# Mutating a minibinder against a Bacillaceae acyl-CoA thioester hydrolase

This site on a Bacillaceae acyl-CoA thioester hydrolase poses a mixed chemical problem. An exposed β-strand edge offers backbone hydrogen bonds, while the surface beside it mingles greasy, aromatic and charged side chains. A binder must fit both while replacing the water it pushes away. All structures and binding changes here are computed from modelled interfaces, not measured.

Target sequence: MHKTTSRIQIRYGETDQMGVVYHANYVIYLEIGRTDFLASLGFKYNEMEESGYVSPVLSIDVHYKKALRYGDTATVYTWLEAYDGLKMTYGYTIVNENGETAVAAKSVHLCVTREGFRPVRVRTAFPELNKAYKLVLEGDA

Starting binder, 71 residues: ESLWFAILEMIEAGESATVRVRTPGNVWFTVSVEYEPKDDGEFDLHINVYADFDDSREYLLAYLFFFLRRN

Predicted structure:
Amino acid sequence: MHKTTSRIQIRYGETDQMGVVYHANYVIYLEIGRTDFLASLGFKYNEMEESGYVSPVLSIDVHYKKALRYGDTATVYTWLEAYDGLKMTYGYTIVNENGETAVAAKSVHLCVTREGFRPVRVRTAFPELNKAYKLVLEGDA
Amino acid sequence: ESLWFAILEMIEAGESATVRVRTPGNVWFTVSVEYEPKDDGEFDLHINVYADFDDSREYLLAYLFFFLRRN
């Protein structure tokens, strides 16, 4: 399974007065991990969006297990959990410096037209991404 | 202004909620957050986003099914 890692240095502005990371920022860390995952395959969201398509989220399931604090370094692991040509499902874990899981998550996305938000198959919107994702799920071939 | 910011704001609320969000294309979205407390301070969030062309959440599912059948 192809997994990417993203290192997050917790910033003061991402924490409350007790130094605890705001819950919403964990979702931003997932987005960072997803962006790095695409980059590892040679794709960038901004370039893909210039083609007239966007990839909105349908669902996010997040399991908050441990807090992260200012001064921590966290690692986001991101992988493609499932892909059926229409929906892309990403898996994530965020771990602290001790390797303990802070967050485990999944998100589901699809491709739509930028104008009108009409669903399209990934093969139509991003044909090279479609090829890459099929190969990633087949594993080491 | 974006669907993403609406989701982030609902996460910080810390309560189960459902909100309708209109995008600039006059497409309505229903965003639901289900907050599920667990033991030892753990909790789950389940976030679902539905496009609402006729104020009906099943419309998104029917639309996706239609596309899958055609493609």

At the start, the binder's third strand pairs with the target's edge from Leu58 to Tyr64, and its first helix lies against the target's helix from His23 to Glu31. Every mutation is in the binder and is made on the best design so far.

## Design 1

What do Glu42→Arg, Leu45→Arg and Leu68→Val do to affinity?

Prediction: They reduce it. No reliable complex emerges. Previously, Glu42 touches target Lys65, Leu45 lies against target Tyr64, and Leu68 meets target Leu86. Arginines could place like charge beside that lysine and bury charge in the paired strand. The starting binder stays.

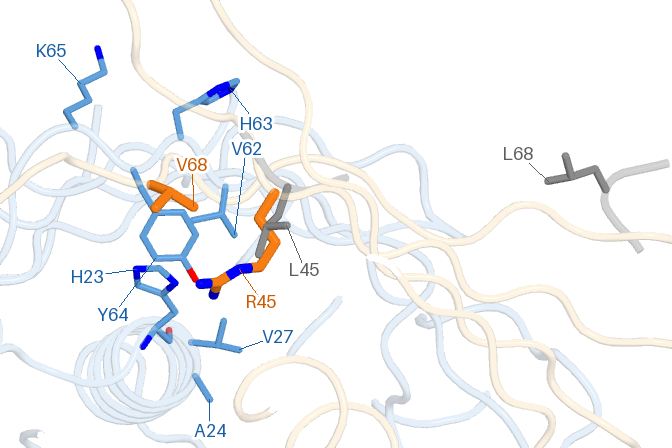
Leu45→Arg and Leu68→Val overlaid on the earlier pose near target Val62 and Tyr64, with old side chains gray, new ones orange and target residues blue. In every panel, a dashed line is a polar contact in that particular model; a bond that most other predictions lack is treated as absent in the text.

## Design 2

Is the variant with Phe43→Tyr, Val49→Asp and Leu68→Phe an improvement or a regression?

Prediction: A regression, with no dependable pose. Phe43 originally contacts target His23 and Tyr64, while Val49 pairs with target Leu58 and rests against it. Aspartate suits both strands and greasy neighbours poorly, making it a plausible culprit.

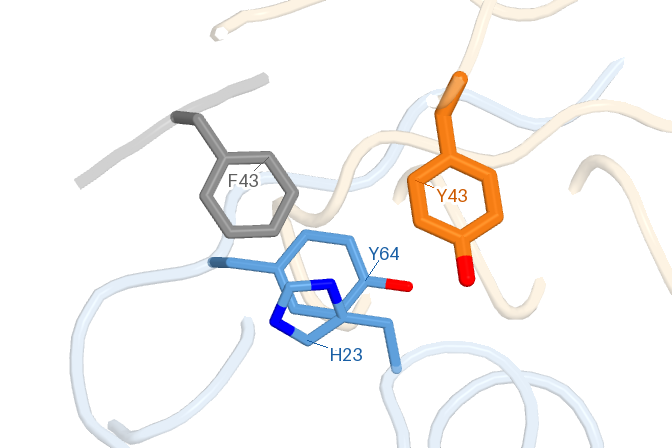
Phe43→Tyr overlaid on the earlier pose beside target His23 and Tyr64.

## Design 3

Would you expect Gly25→Ser, Phe29→Leu, Asn48→Arg and Leu64→Pro to improve, impair or maintain binding?

Prediction: They likely improve it, and all are carried forward. Asn48 only grazes the target's strand, whereas Arg48 lies along target Ser59 and forms a salt bridge with target Asp61. As the pose shifts, Ser25 gains the contact with target Phe117 that position 29 loses, and position 64 trades target Leu110 and Pro119 for Val54. The charge pairing is an attractive explanation, though it is not isolated.

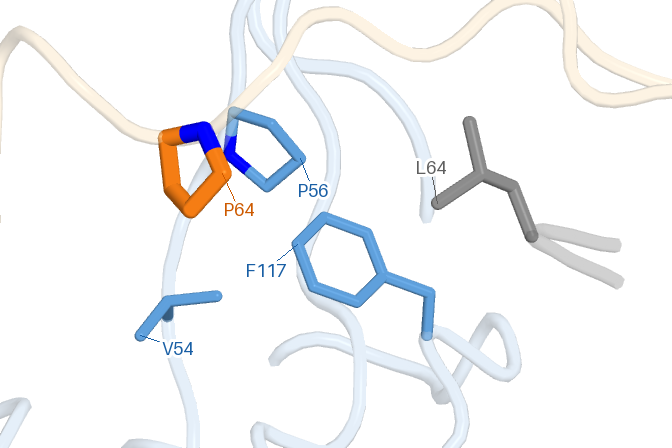
Leu64→Pro near target Val54, Pro56 and Phe117, with the old binder overlaid on the new pose.

## Design 4

Do Ile11→Asn, Phe66→Tyr and Phe67→Gln strengthen the binder's hold?

Prediction: No, binding gets much weaker, and no trustworthy pose remains. Beforehand, Ile11 covers target His23 and Ala24, Phe66 meets target Glu31, and Phe67 meets target Tyr45. Each replacement adds polarity, which may be costly to strip of water.

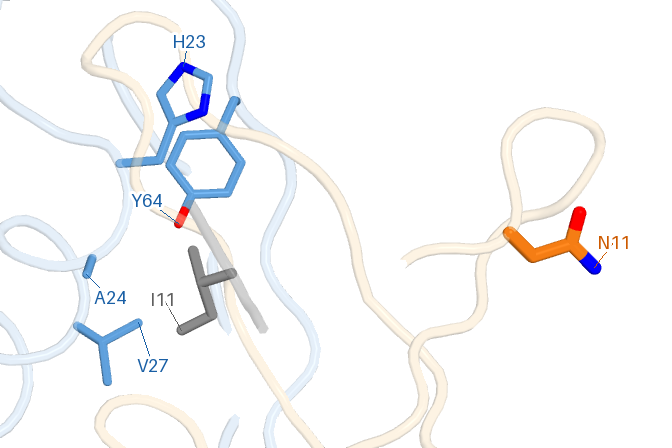
Ile11→Asn overlaid on the earlier pose near target His23, Ala24 and Val27.

## Design 5

What does Ile11→Val alone do to affinity?

Prediction: It raises it, and valine is kept. The shorter side chain retains target Ala24 but releases His23. The binder resettles: Trp4 reaches target Glu31, Asp44 hydrogen-bonds to target His63, and Leu45 meets target Val62, although Leu8 and Glu12 lose interactions with target Ala24. Trimming one carbon may let helix and strand seat better together.

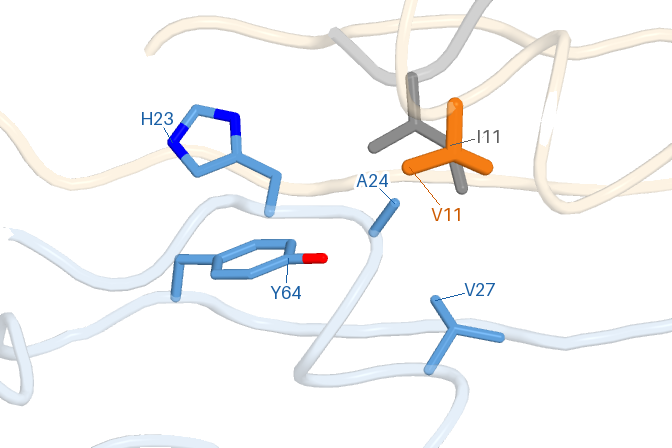
Ile11→Val beside target His23, Ala24 and Val27.

## Design 6

Are Asp44→Glu, Leu61→Lys and Tyr63→Leu an improvement over the best design so far?

Prediction: No, a large regression, without a credible pose. Asp44's hydrogen bond to target His63 may not tolerate a longer side chain. Binder Leu61 and Tyr63 only brush the target, so any harm from changing them could arise within the binder's fold.

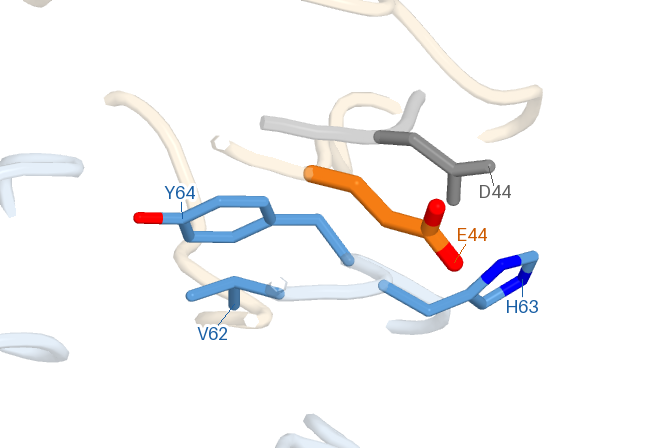
Asp44→Glu overlaid on the earlier pose beside target His63.

## Design 7

Are Leu3→Tyr, Phe43→Tyr and Arg48→Met likely to improve, impair or maintain binding?

Prediction: They likely impair it. Tyr3 firms up a faint contact with target Val57, and Tyr43 adds a hydrogen bond to target His23. However, neutral Met48 cannot keep the salt bridge to target Asp61, and Val49 slips off the side chain of target Leu58. These losses apparently outweigh the gains.

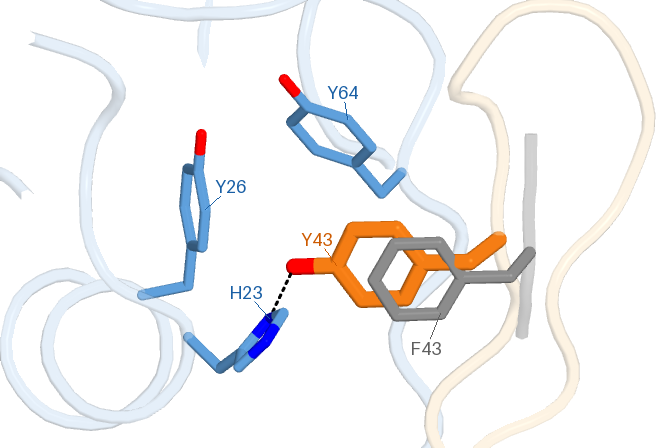
Phe43→Tyr among target His23, Tyr26 and Tyr64.

## Design 8

Do Leu45→Lys, Glu58→Met, Leu61→Ile and Tyr63→Phe tighten the binder's grip?

Prediction: No, binding weakens sharply, leaving no reliable complex. Of the original residues, only Leu45 has substantial target contacts, against Val62 and Tyr64. Burying lysine's charge there is the likeliest problem.

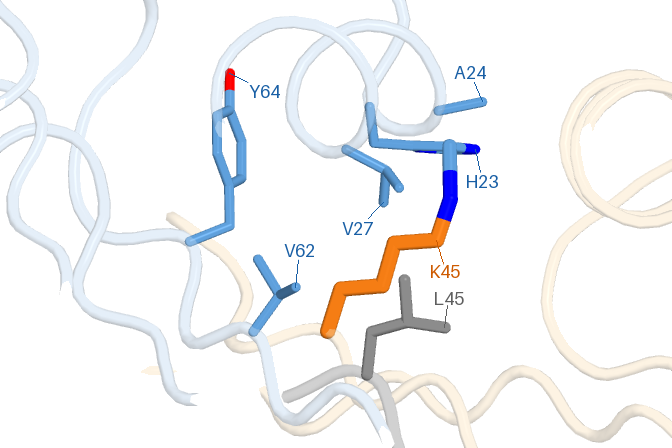
Leu45→Lys near target Val27, Val62 and Tyr64.

## Design 9

How do Tyr35→Arg, Glu42→Asp, Leu60→Glu and Tyr63→Met affect affinity?

Prediction: They reduce it greatly. Position 42 exchanges target Lys65 for a hydrogen bond to His23, while Arg35, Glu60 and Met63 contribute little or no contact. The pose shifts, pulling Trp4 off target Glu31 and Ile60, and Leu8 off target Val27. Loosening the first helix may explain the drop.

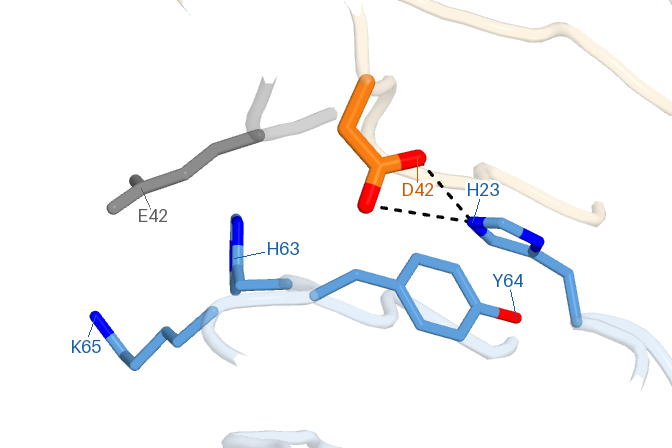
Glu42→Asp near target His23, His63 and Lys65.

## Design 10

Is the variant with Tyr35→Trp, Gly41→Phe and Phe43→Ala an improvement or a regression?

Prediction: An improvement, and all are retained. Gly41 has no steady contact, but Phe41 nestles among target His23, Tyr26, Tyr64, Lys65, Lys66 and Ala67, and its backbone hydrogen-bonds to His23. Trp35 leans on target His23 and Tyr64, where tyrosine only skims His23. Ala43 gives up its side-chain contacts but preserves strand pairing with target Tyr64. Removing one ring plausibly makes room for the others.

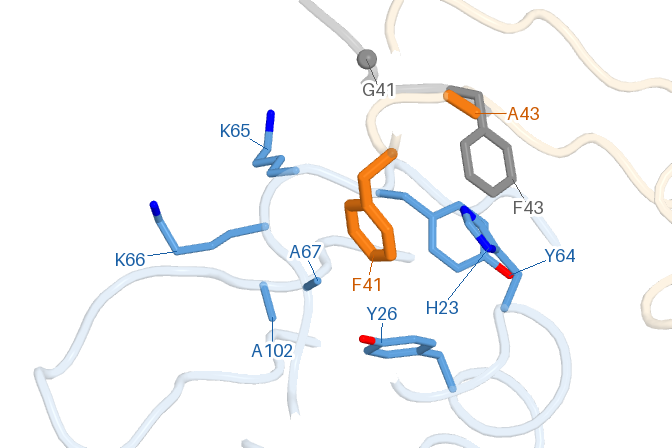
Gly41→Phe and Phe43→Ala near target His23, Tyr26 and Tyr64, with the old binder overlaid on the new pose.

## Design 11

Would you expect Ala43→Phe, Leu45→Met and Val49→Arg to improve, impair or maintain binding?

Prediction: They likely impair it severely, and the pose becomes uncertain. All three positions normally pair with the target's strand. Restoring Phe43 could crowd Phe41 and Trp35, while Arg49 brings charge to target Leu58. Methionine's own effect is unresolved.

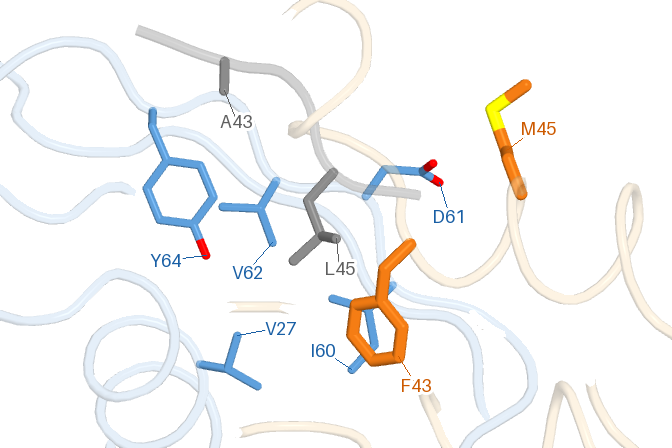
Leu45→Met and Ala43→Phe overlaid on the earlier pose near target Val62 and Tyr64.

## Design 12

Do Glu1→Met, Trp4→Arg and Glu42→Gln strengthen binding?

Prediction: No, it gets weaker. Position 1 stays clear of the target, and Gln42 still meets target Lys65. Arg4 forms a salt bridge with target Glu31 but loses tryptophan's contact with Val27, while Phe41 lets go of target His23 and Tyr26. The ion pair seems a poor exchange for aromatic packing.

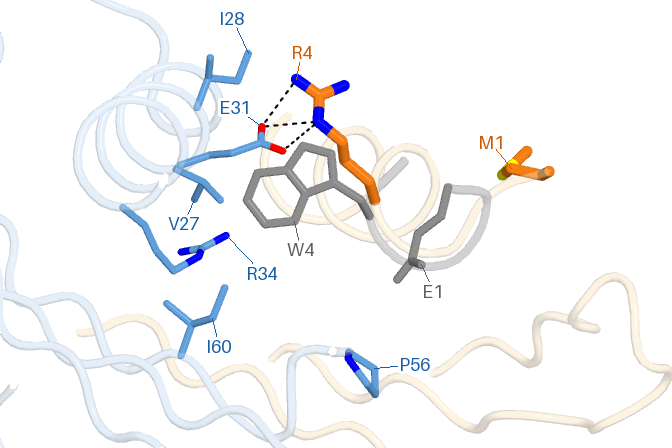
Trp4→Arg and Glu1→Met, with target Val27, Glu31 and Ile60.

## Design 13

What does Leu45→Gln alone do to affinity?

Prediction: It reduces it sharply, with no convincing pose. Glutamine is close to leucine in size but brings a polar amide to target Val62 and Tyr64. This isolated change suggests that polarity is unwelcome here even without charge.

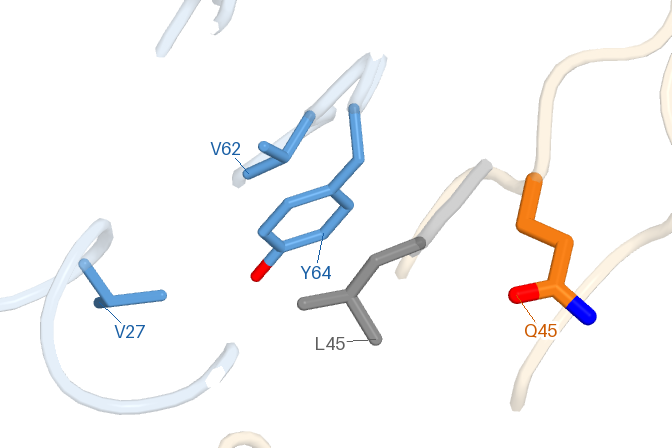
Leu45→Gln overlaid on the earlier pose near target Val27, Val62 and Tyr64.

## Design 14

Is Leu45→Val an improvement or a regression?

Prediction: Neither; it performs about on par, so leucine stays. Valine keeps the backbone bond to target Val62 and the contact with Tyr64, but loses side-chain contact with Val62. Elsewhere, Val11 gains target His23 and Trp35 loses target Tyr64. Nonpolar character seems to matter more here than exact size.

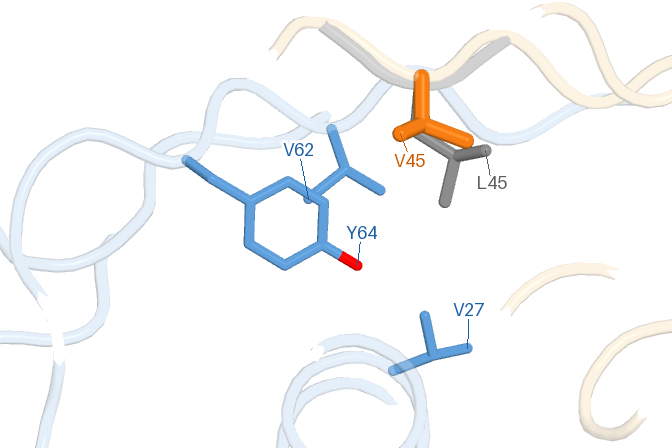
Leu45→Val near target Val27, Val62 and Tyr64.

## Design 15

Are Phe5→Ser, Pro37→Arg and Ala62→Asp likely to improve, impair or maintain binding?

Prediction: They likely improve it, and all are adopted. None of the old residues steadily touches the target, and among the new ones only Arg37 grazes it, at His23. Elsewhere, Trp4 gains a hydrogen bond to target Glu31, Glu12 meets target Ala24, and binder Val27 meets target Gly116. The benefit appears indirect, and the contacts do not reveal which mutation causes it.

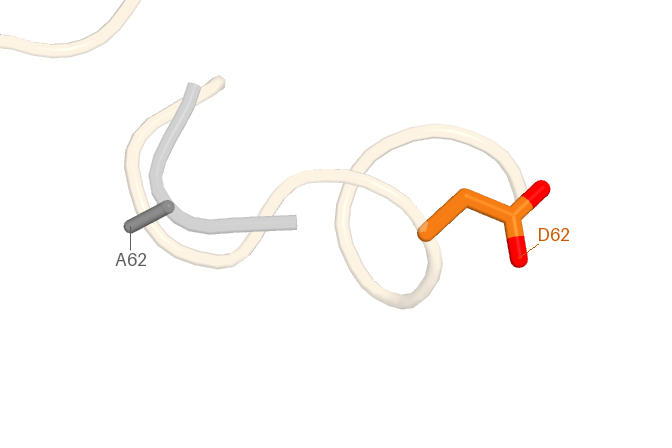
Ala62→Asp, with the old binder overlaid on the new pose and no target residue close enough to draw.

## Design 16

Do Trp4→Arg, Gly14→Arg and Ala51→Gln strengthen the binder's hold?

Prediction: No, binding gets far weaker. Arg4 again pairs with target Glu31 but abandons Val27 and Ile60. Previously uninvolved positions reach the target, Arg14 at His23 and Gln51 faintly at Phe117. As the pose shifts, Phe41 loses target His23, perhaps displaced by Arg14, although that loss also occurs in design 12 without it.

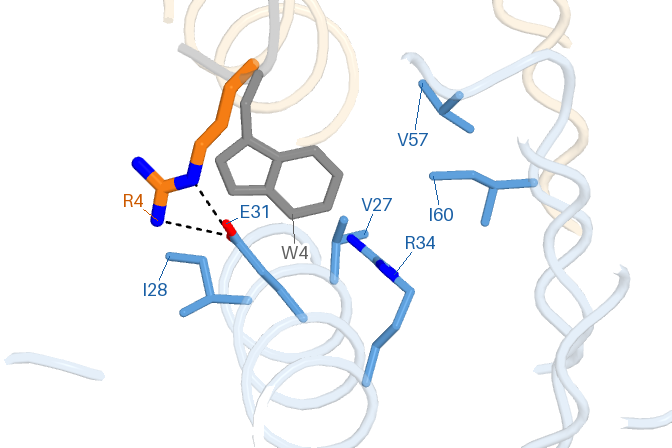
Trp4→Arg near target Val27, Glu31 and Ile60.

## Design 17

What do Gly14→Arg, Pro24→Glu and Glu34→Arg do to affinity?

Prediction: They reduce it greatly. Arg14 again reaches target His23, while positions 24 and 34 remain out of contact. The binder shifts, breaking Trp4's hydrogen bond to target Glu31 and separating Val27 from target Gly116 and Phe65 from target Lys87. Replacing glycine and proline may reshape the binder's loops.

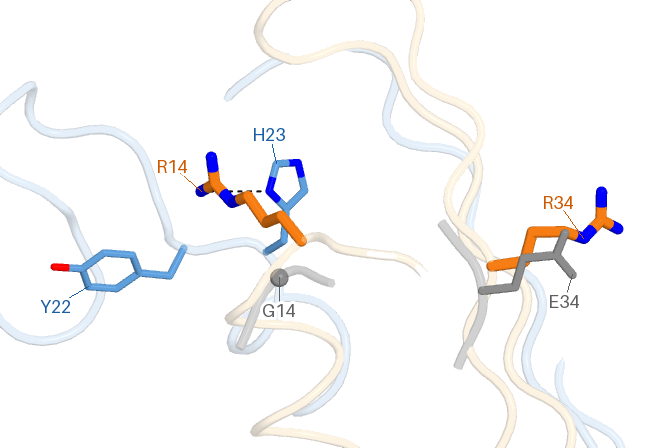
Gly14→Arg and Glu34→Arg, with target Tyr22 and His23.

## Design 18

Is the variant with Leu29→His, Arg37→Tyr and Ala43→Trp an improvement or a regression?

Prediction: A large regression, with no dependable complex. Leu29, which by now rests on target Phe117, becomes more polar, and Arg37, at the fringe of target His23, becomes aromatic. Tryptophan at 43, where alanine supplies only backbone pairing, probably crowds the rings already around target Tyr64.

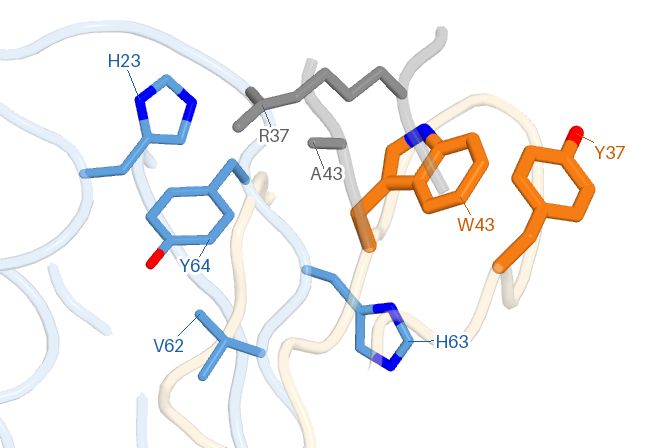
Ala43→Trp and Arg37→Tyr overlaid on the earlier pose near target His23 and Tyr64.

## What this target wants from a binder

Design 15 is the best overall, carrying the mutations of designs 3, 5 and 10 along with its own. It is predicted to bind far better than the start, with a confidently modelled interface.

Final binder: ESLWSAILEMVEAGESATVRVRTPSNVWLTVSVEWERKDDFEADLHIRVYADFDDSREYLLDYPFFFLRRN

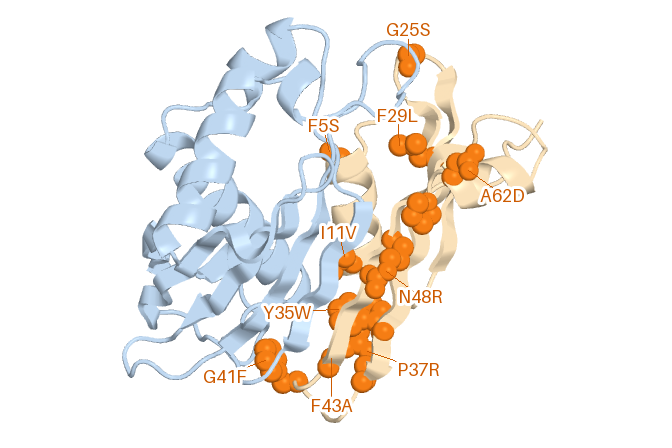
The final complex, with the target pale blue, the binder pale orange and side chains that differ from the start as orange spheres.

The predictions favor a binder strand whose positions 43, 45, 47 and 49 pair with the backbone of target Tyr64, Val62, Ile60 and Leu58. Binder position 45 needs a nonpolar side chain such as leucine or valine, and the best design keeps 47 and 49 nonpolar too. The alternating positions supply polar partners: Asp44 for target His63, and His46 and Arg48 for target Asp61.

Around target His23 and Tyr64, the favored arrangement is aromatic Trp35 and Phe41 with a small Ala43. On the binder's first helix, it is broad Trp4, greasy Leu8 and compact Val11, while binder Thr23, Val27 and Leu29 cover target Phe117.

The predictions argue most directly against polarity at binder position 45. With less certainty, because the mutations come in groups, they disfavor charge at 49, arginine at 4 or 14, loss of Arg48, and a bulky residue at 43 once Phe41 is present. A new salt bridge or hydrogen bond is not expected to help reliably when established packing is lost with it.